Target, a bacterial S-adenosylmethionine decarboxylase: MVEAHGCAAASLADLARLEALFARLIEEMRLCAIAPVQWHQFPVTGGVTGLALLAESHLACHTFPEFGTLCLNLFCCRPRPVWDFETALRWGFGARRVSIRTVERPYA

Starting nanobody, numbered sequentially rather than by an antibody scheme: EVQLQASGGGLVQAGGSLRLSCAASRSIFFFYILGWYRQAPGKQRELVASIDGMDSTKYPDSVKGRFAISRDNAENTVYLQMNSLKPEDTAVYYCNTTSVRGEEFWGQGTQVTVSS

Backbone model:
Amino acid sequence: MVEAHGCAAASLADLARLEALFARLIEEMRLCAIAPVQWHQFPVTGGVTGLALLAESHLACHTFPEFGTLCLNLFCCRPRPVWDFETALRWGFGARRVSIRTVERPYA
Amino acid sequence: EVQLQASGGGLVQAGGSLRLSCAASRSIFFFYILGWYRQAPGKQRELVASIDGMDSTKYPDSVKGRFAISRDNAENTVYLQMNSLKPEDTAVYYCNTTSVRGEEFWGQGTQVTVSS
């Protein structure tokens, strides 16, 4: 689970920027999208929600320009390369604080 | 891998202007630091402009007010507008990108020569 706070509101309403985030995550964490990413932008707030169906799981995000918050969830069935979410969200969205929480899910 | 192609250098008289272009092989602009550097013969390579994903720019005092970095995300291109050029601006100019992972990618240089 990744949450970014203090983000610039305009960046959180920028669909192209969120598309670029997903493209970087999918490539650098060696994920495999099996369909085009589904996006919807909300007319009142400008917030963006996105859902990528992956070969083994999914990647989702939701932005709240009114609160300066980005929420992102990556569900993985196996270990993936570490990704520097804090640096990326600071550089791409102006995040002032990034929280990362990993939940292990052993199947046996 | 990112491939960068710099162009737009040449010979110009002092007080003149040039615009350098750097085309990237793929979209990189929101999650990279983009930069222009220069190296004169016998000197170390130095930063002359940078821009981040939030459009925050930095310039050394030697070029501040004369040079402007910009980018066109739709064309995957970064620019350096150089105004009020001086003979001491003569150098090979390079563009680069730095990823959030610290990976650096460099373009080939383009020569800028400013005559008095």
């Amino acid at each position: 689970m990744v949450e970014a706070h203090g983000c610039a509101a305009a960046s959180l309403a920028d669909l192209a920027r969120l598309e670029a985030l997903f493209a970087r995550l999918i490539e650098e964490m060696r994920l495999c999208a099996i369909a085009p990413v589904q996006w919807h932008q909300f007319p009142v707030t400008g917030g963006v929600t996105g859902l990528a169906l992956l070969a083994e799981s999914h990647l989702a995000c939701h932005t709240f320009p009114e609160f300066g918050t980005l929420c992102l969830n990556l569900f993985c069935c196996r270990p993936r390369p570490v990704w520097d979410f804090e640096t990326a969200l600071r550089w791409g969205f102006g995040a002032r604080r990034v929280s990362i929480r990993t939940v292990e899910r052993p199947y046996a | 891998e990112v491939q960068l192609q710099a162009s737009g250098g040449g010979l110009v008289q002092a007080g003149g202007s040039l615009r350098l272009s750097c085309a990237a092989s793929r979209s990189i602009f929101f999650f990279y630091i983009l930069g222009w550097y220069r190296q004169a013969p016998g000197k170390q390579r130095e930063l002359v402009a940078s821009i981040d994903g939030m459009d925050s720019t930095k310039y050394p005092d030697s070029v501040k007010g004369r040079f402007a970095i910009s980018r066109d995300n739709a064309e995957n291109t970064v620019y350096l507008q150089m105004n009020s050029l001086k003979p001491e601006d003569t150098a090979v100019y390079y563009c680069n990108t730095t990823s959030v992972r610290g990976e650096e990618f460099w373009g080939q240089g383009t020569q800028v020569t400013v005559s008095s």

The site was largely helical, with target A16, R17, A20, L21, R24, E27 and E28 in one stretch, and T87 through F93, including W91, in another. Initially, the binder's CDR1 laid F30 and F31 against the first stretch, with F31 also reaching the second, while its R26 formed a salt bridge to target E27. Binder I33 and V100 met W91, and M54 lay against target S11, F93 and G94. All structures and binding effects here were inferred by computation, not observed.

## Candidate 1: positions 30 and 31

F30→Y with F31→I, both in CDR1, was predicted to bind far better. Y30 kept target R17 and A20 and added A16. The smaller I31 held A20, L21 and R24 but gave up A88, G92 and F93. Binder Y32 gained contacts with R24 and E28, including a hydrogen bond to E28, while V100 lost T87 and W91. The loop may have seated better, though neither substitution could be credited alone. This became the parent.

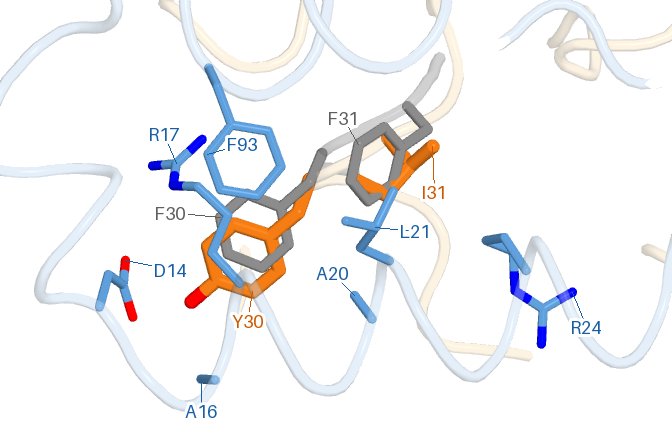
F30→Y and F31→I near target R17, A20 and R24, with old side chains gray, new ones orange and target residues blue. Each close-up shows one of several predicted models, with close polar atoms joined by dashes; the discussion ignores those that don't recur across predictions.

## Candidate 2: position 54

With M54→V in CDR2, the modelled interaction got stronger. Valine kept target F93 and G94, losing G92 and a backbone hydrogen bond to W91. Elsewhere, binder S27 gained A20 and a hydrogen bond to R24, while R26 left both its E27 salt bridge and its like-charged neighbour R24. The benefit may have come from this rearrangement. V54 was carried forward.

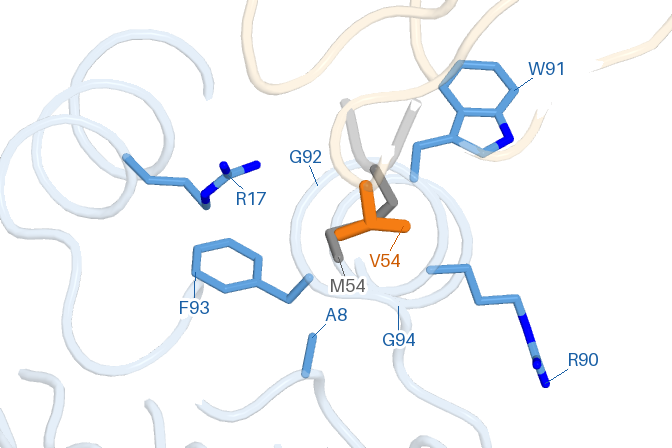
M54→V near target W91, F93 and G94.

## Candidate 3: positions 30 and 33

Y30→D with I33→L was predicted to impair binding greatly. D30 formed a salt bridge with target R17 but lost A16 and A20, and binder S27 came off the helix. L33 still met W91. The new charge pair apparently could not offset the lost packing, although two substitutions were involved.

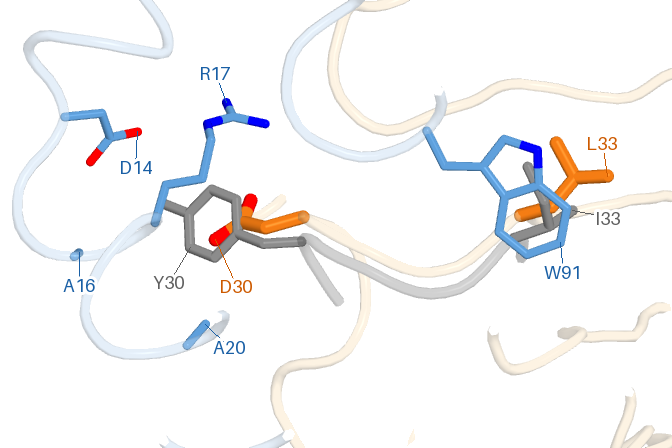
Y30→D and I33→L with target R17, A20 and W91.

## Candidate 4: position 30

Y30→I alone was predicted to bind much worse. Isoleucine reached only target R17, and binder S27 again lost A20 and R24. Like aspartate, it seemed unable to replace a broad ring lying across A16, R17 and A20.

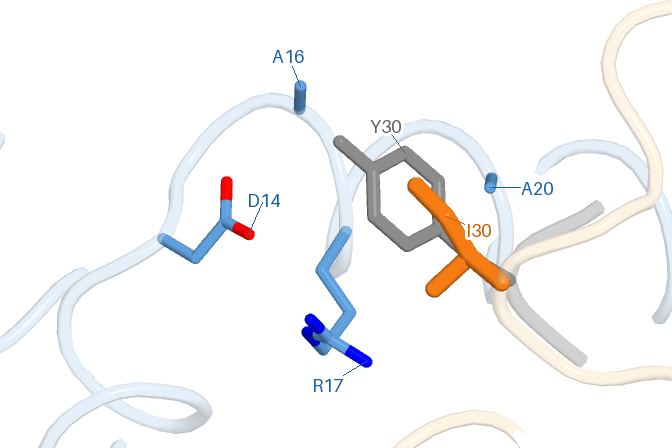
Y30→I beside target A16, R17 and A20.

## Candidate 5: position 32

Y32→V made the nanobody far less likely to bind, by the model. The tyrosine had packed against and hydrogen-bonded to target R24 and E28. The variant had no reliable placement, plausibly because valine lacks both the reach and the hydroxyl.

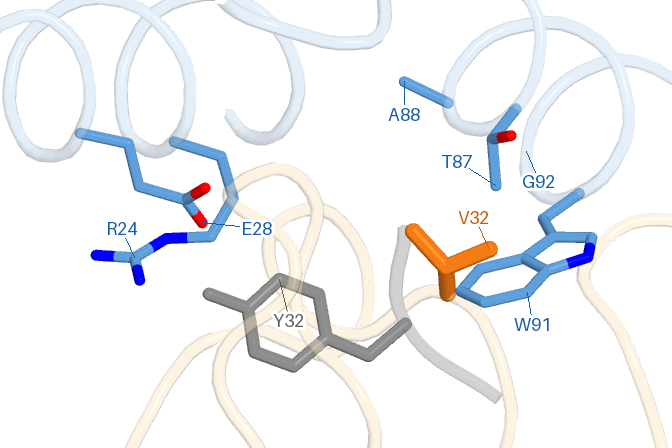
Y32→V, overlaid on the parent's pose, near target R24 and E28.

## Candidate 6: positions 28 and 33

Together, I28→L and I33→Y were predicted to be very harmful. In the parent, I28 grazed target R24 and I33 rested on W91. Tyrosine may have crowded W91, but the complex was too uncertain to assign a cause.

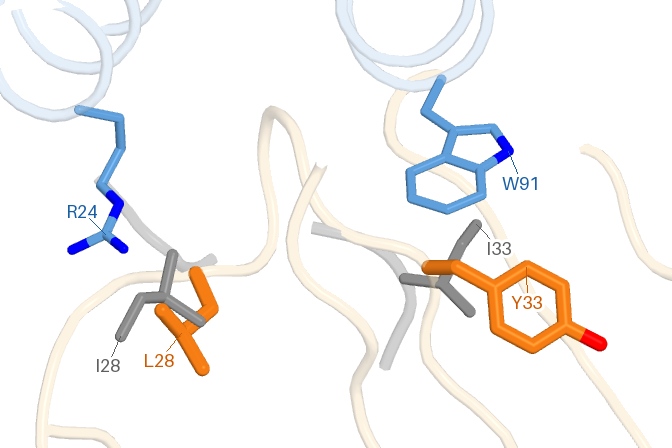
I28→L and I33→Y with target R24 and W91.

## Candidate 7: positions 33 and 100

The modelled interaction became much weaker with I33→W and, in CDR3, V100→P. W33 still contacted target W91. P100 kept T87, A88 and W91 but lost W83, which the parent's valine had reached. Binder S27 lost its contacts, and R26 returned beside R24 and E27, suggesting a disturbed CDR1.

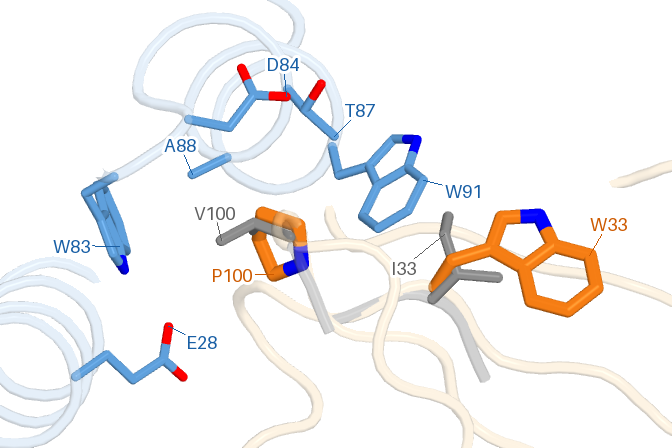
I33→W and V100→P near target W83, T87, A88 and W91.

## Candidate 8: positions 33 and 100

I33→L with V100→P was predicted to improve binding. L33 lay on target W91, P100 covered T87, A88 and W91, and binder I31 lost A88. Only position 33 differed from candidate 7, so leucine was clearly preferred to tryptophan, probably because of bulk. The contacts did not explain the gain over the parent. Both substitutions entered the new parent.

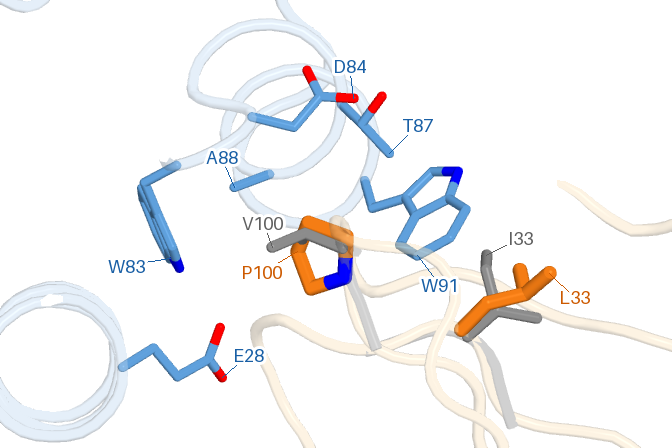
I33→L and V100→P beside target T87, A88 and W91.

## Candidate 9: positions 52 and 100

D52→R in CDR2, paired with P100→Y, was predicted to bind far worse. Both original residues had touched target W91, and no dependable pose emerged. Either larger side chain could have crowded that region, and arginine also reversed a charge.

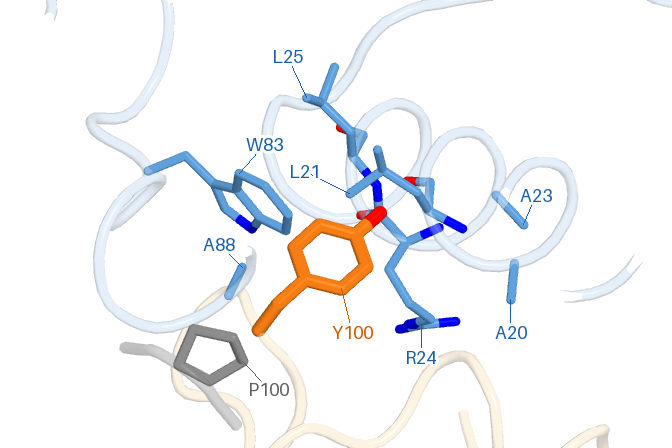
P100→Y, superposed on the parent's pose, near target R24, W83 and A88.

## Candidate 10: positions 30 and 32

Y30→E and Y32→H were predicted to impair binding severely, and the model could not settle on a complex. Both tyrosines had lain along the target helix, Y30 on A16, R17 and A20, and Y32 on R24 and E28. More polar replacements presumably covered it poorly.

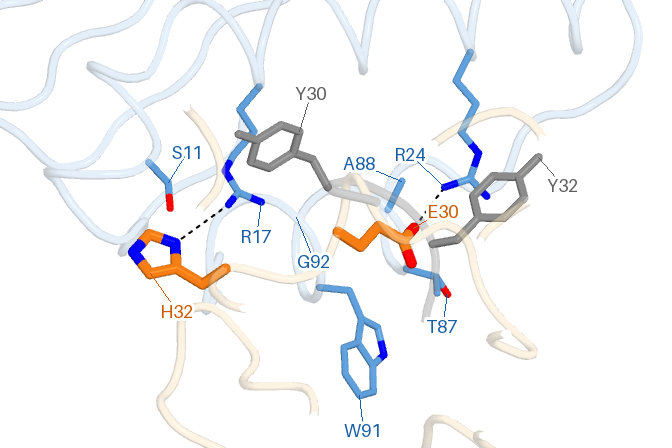
Y30→E and Y32→H with target R17 and R24.

## Candidate 11: positions 52 and 99

Combining D52→T with S99→L made binding much less likely, by the model. L99 packed against target W91, which serine had only brushed, but T52 lost steady contact with the target. The pose shifted, pulling binder S27 and I31 off A20. Added packing at W91 apparently came at CDR1's expense.

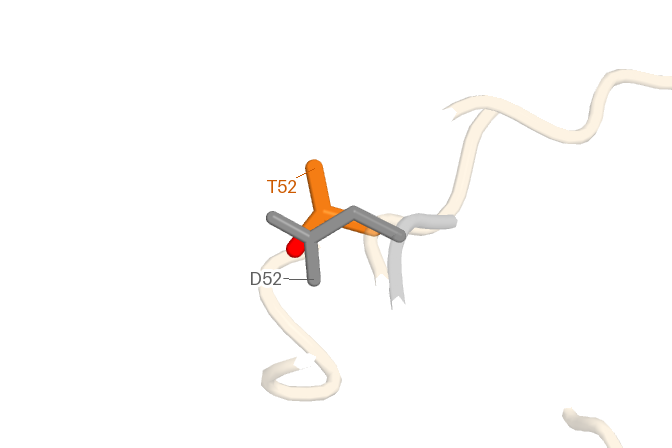
D52→T, with the parent laid onto the new pose and no target residue near enough to draw.

## Candidate 12: positions 99 and 100

S99→G with P100→E weakened the modelled interaction sharply, leaving the placement uncertain. Glutamate would bring charge to the largely nonpolar patch of target T87, A88 and W91, while glycine and the loss of proline could loosen CDR3.

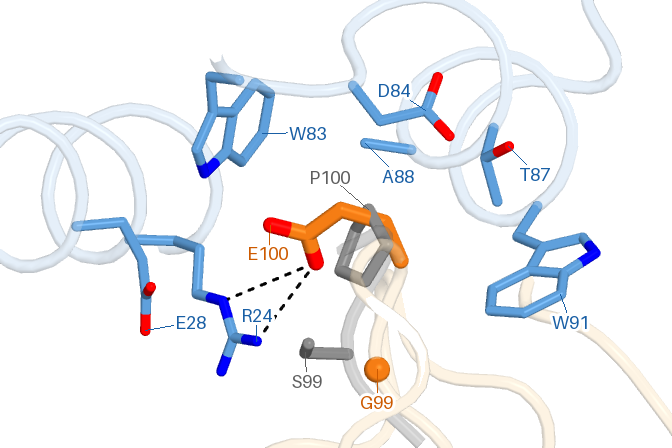
S99→G and P100→E near target T87, A88 and W91.

## Candidate 13: positions 99 and 101

The pair S99→T and R101→T was predicted to bind worse. T99 only skimmed target E28 and W91. T101 packed on W83, replacing arginine's faint contacts with E28, P81, V82 and W83. Binder V54 gained a backbone hydrogen bond to W91, but S27 lost packing on A20 and R24, which perhaps mattered more.

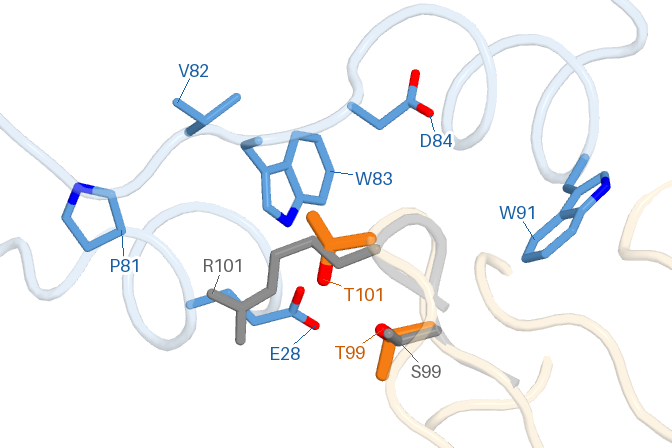
S99→T and R101→T near target E28, W83 and W91.

## Candidate 14: positions 31 and 101

I31→Y with R101→K was predicted to be strongly harmful. Y31 hydrogen-bonded to the backbone of target R17 and L21 and reached G92 and F93, but left R24. K101 merely grazed E28. Binder S27 lost its hold, so the larger ring may have displaced CDR1, though lysine's share was unknown.

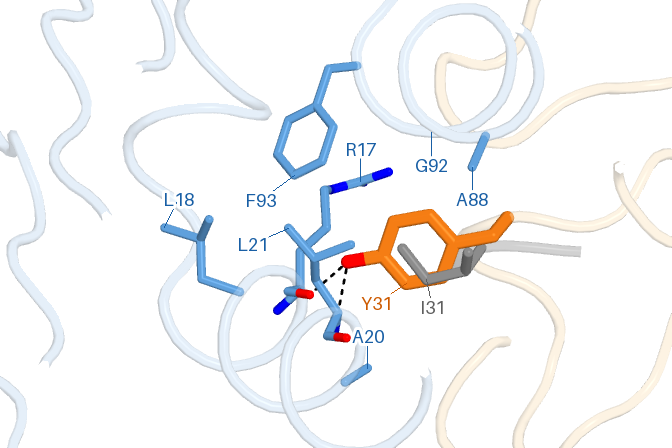
I31→Y among target R17, L21, G92 and F93.

## Candidate 15: positions 31 and 53

With I31→M and G53→E, the nanobody was predicted to bind much worse, and no trustworthy pose was found. I31 had fitted against target A20, L21 and R24, while G53 made backbone hydrogen bonds with R17 and W91. That close approach may leave no room for glutamate, but methionine could also have contributed.

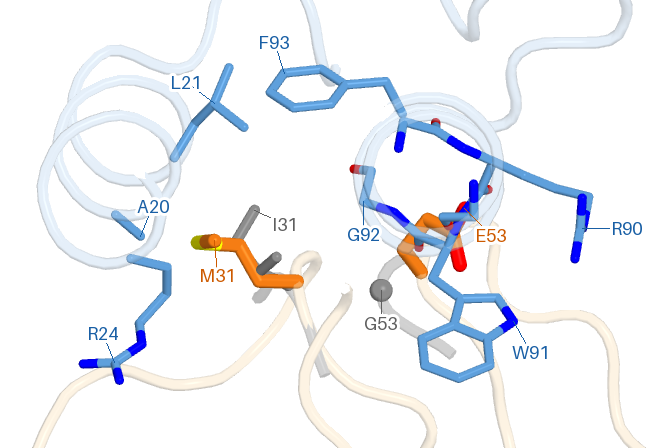
I31→M and G53→E, placed on the parent's pose, near target L21, R24 and W91.

## Candidate 16: position 33

L33→M was predicted to leave binding about unchanged. Methionine, similar in size and also nonpolar, kept target W91. Binder I31 gained A88, while S27 lost A20 and Y32 lost packing on E28. The parent was retained.

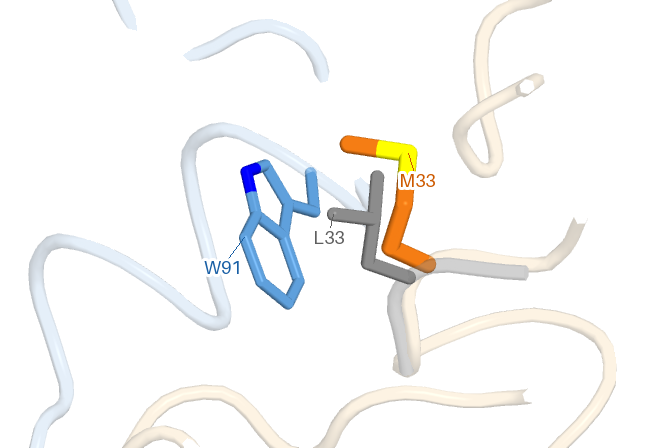
L33→M against target W91.

## The final design

Candidate 8 was the best overall, carrying F30→Y, F31→I, I33→L, M54→V and V100→P. It had a confidently modelled interface and was predicted to bind far better than the start.

Final sequence: EVQLQASGGGLVQAGGSLRLSCAASRSIFYIYLLGWYRQAPGKQRELVASIDGVDSTKYPDSVKGRFAISRDNAENTVYLQMNSLKPEDTAVYYCNTTSPRGEEFWGQGTQVTVSS

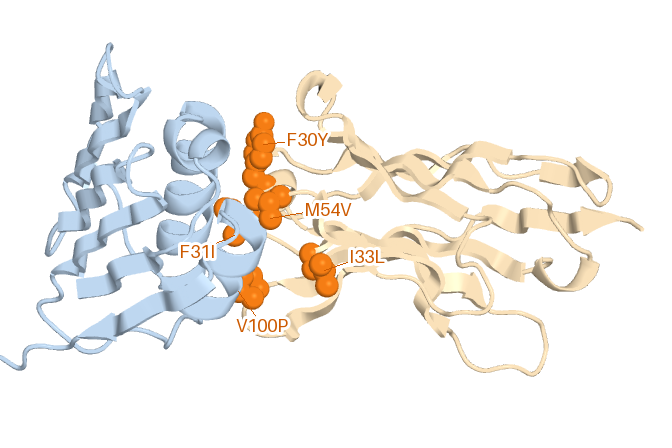
The final complex, with the target pale blue, the binder pale orange and side chains differing from the start as orange spheres.

The predictions favored a CDR1 fitted closely along the target's A16 to E28 stretch. That meant tyrosine at binder position 30 across A16, R17 and A20, isoleucine at 31 against A20, L21 and R24, and tyrosine at 32 hydrogen-bonding to E28. Binder S27 on R24 accompanied this fit, and often lost that contact in poorer candidates.

Around target W91, the model favored a medium nonpolar side chain at binder position 33, leucine or methionine, with D52, G53 and P100 alongside and valine at 54 against F93 and G94. It disfavored replacing either tyrosine with smaller or charged residues, and placing tryptophan at 33. Added bulk or charge at 31, 52, 53 and 100 also looked risky, though that evidence came only from paired substitutions.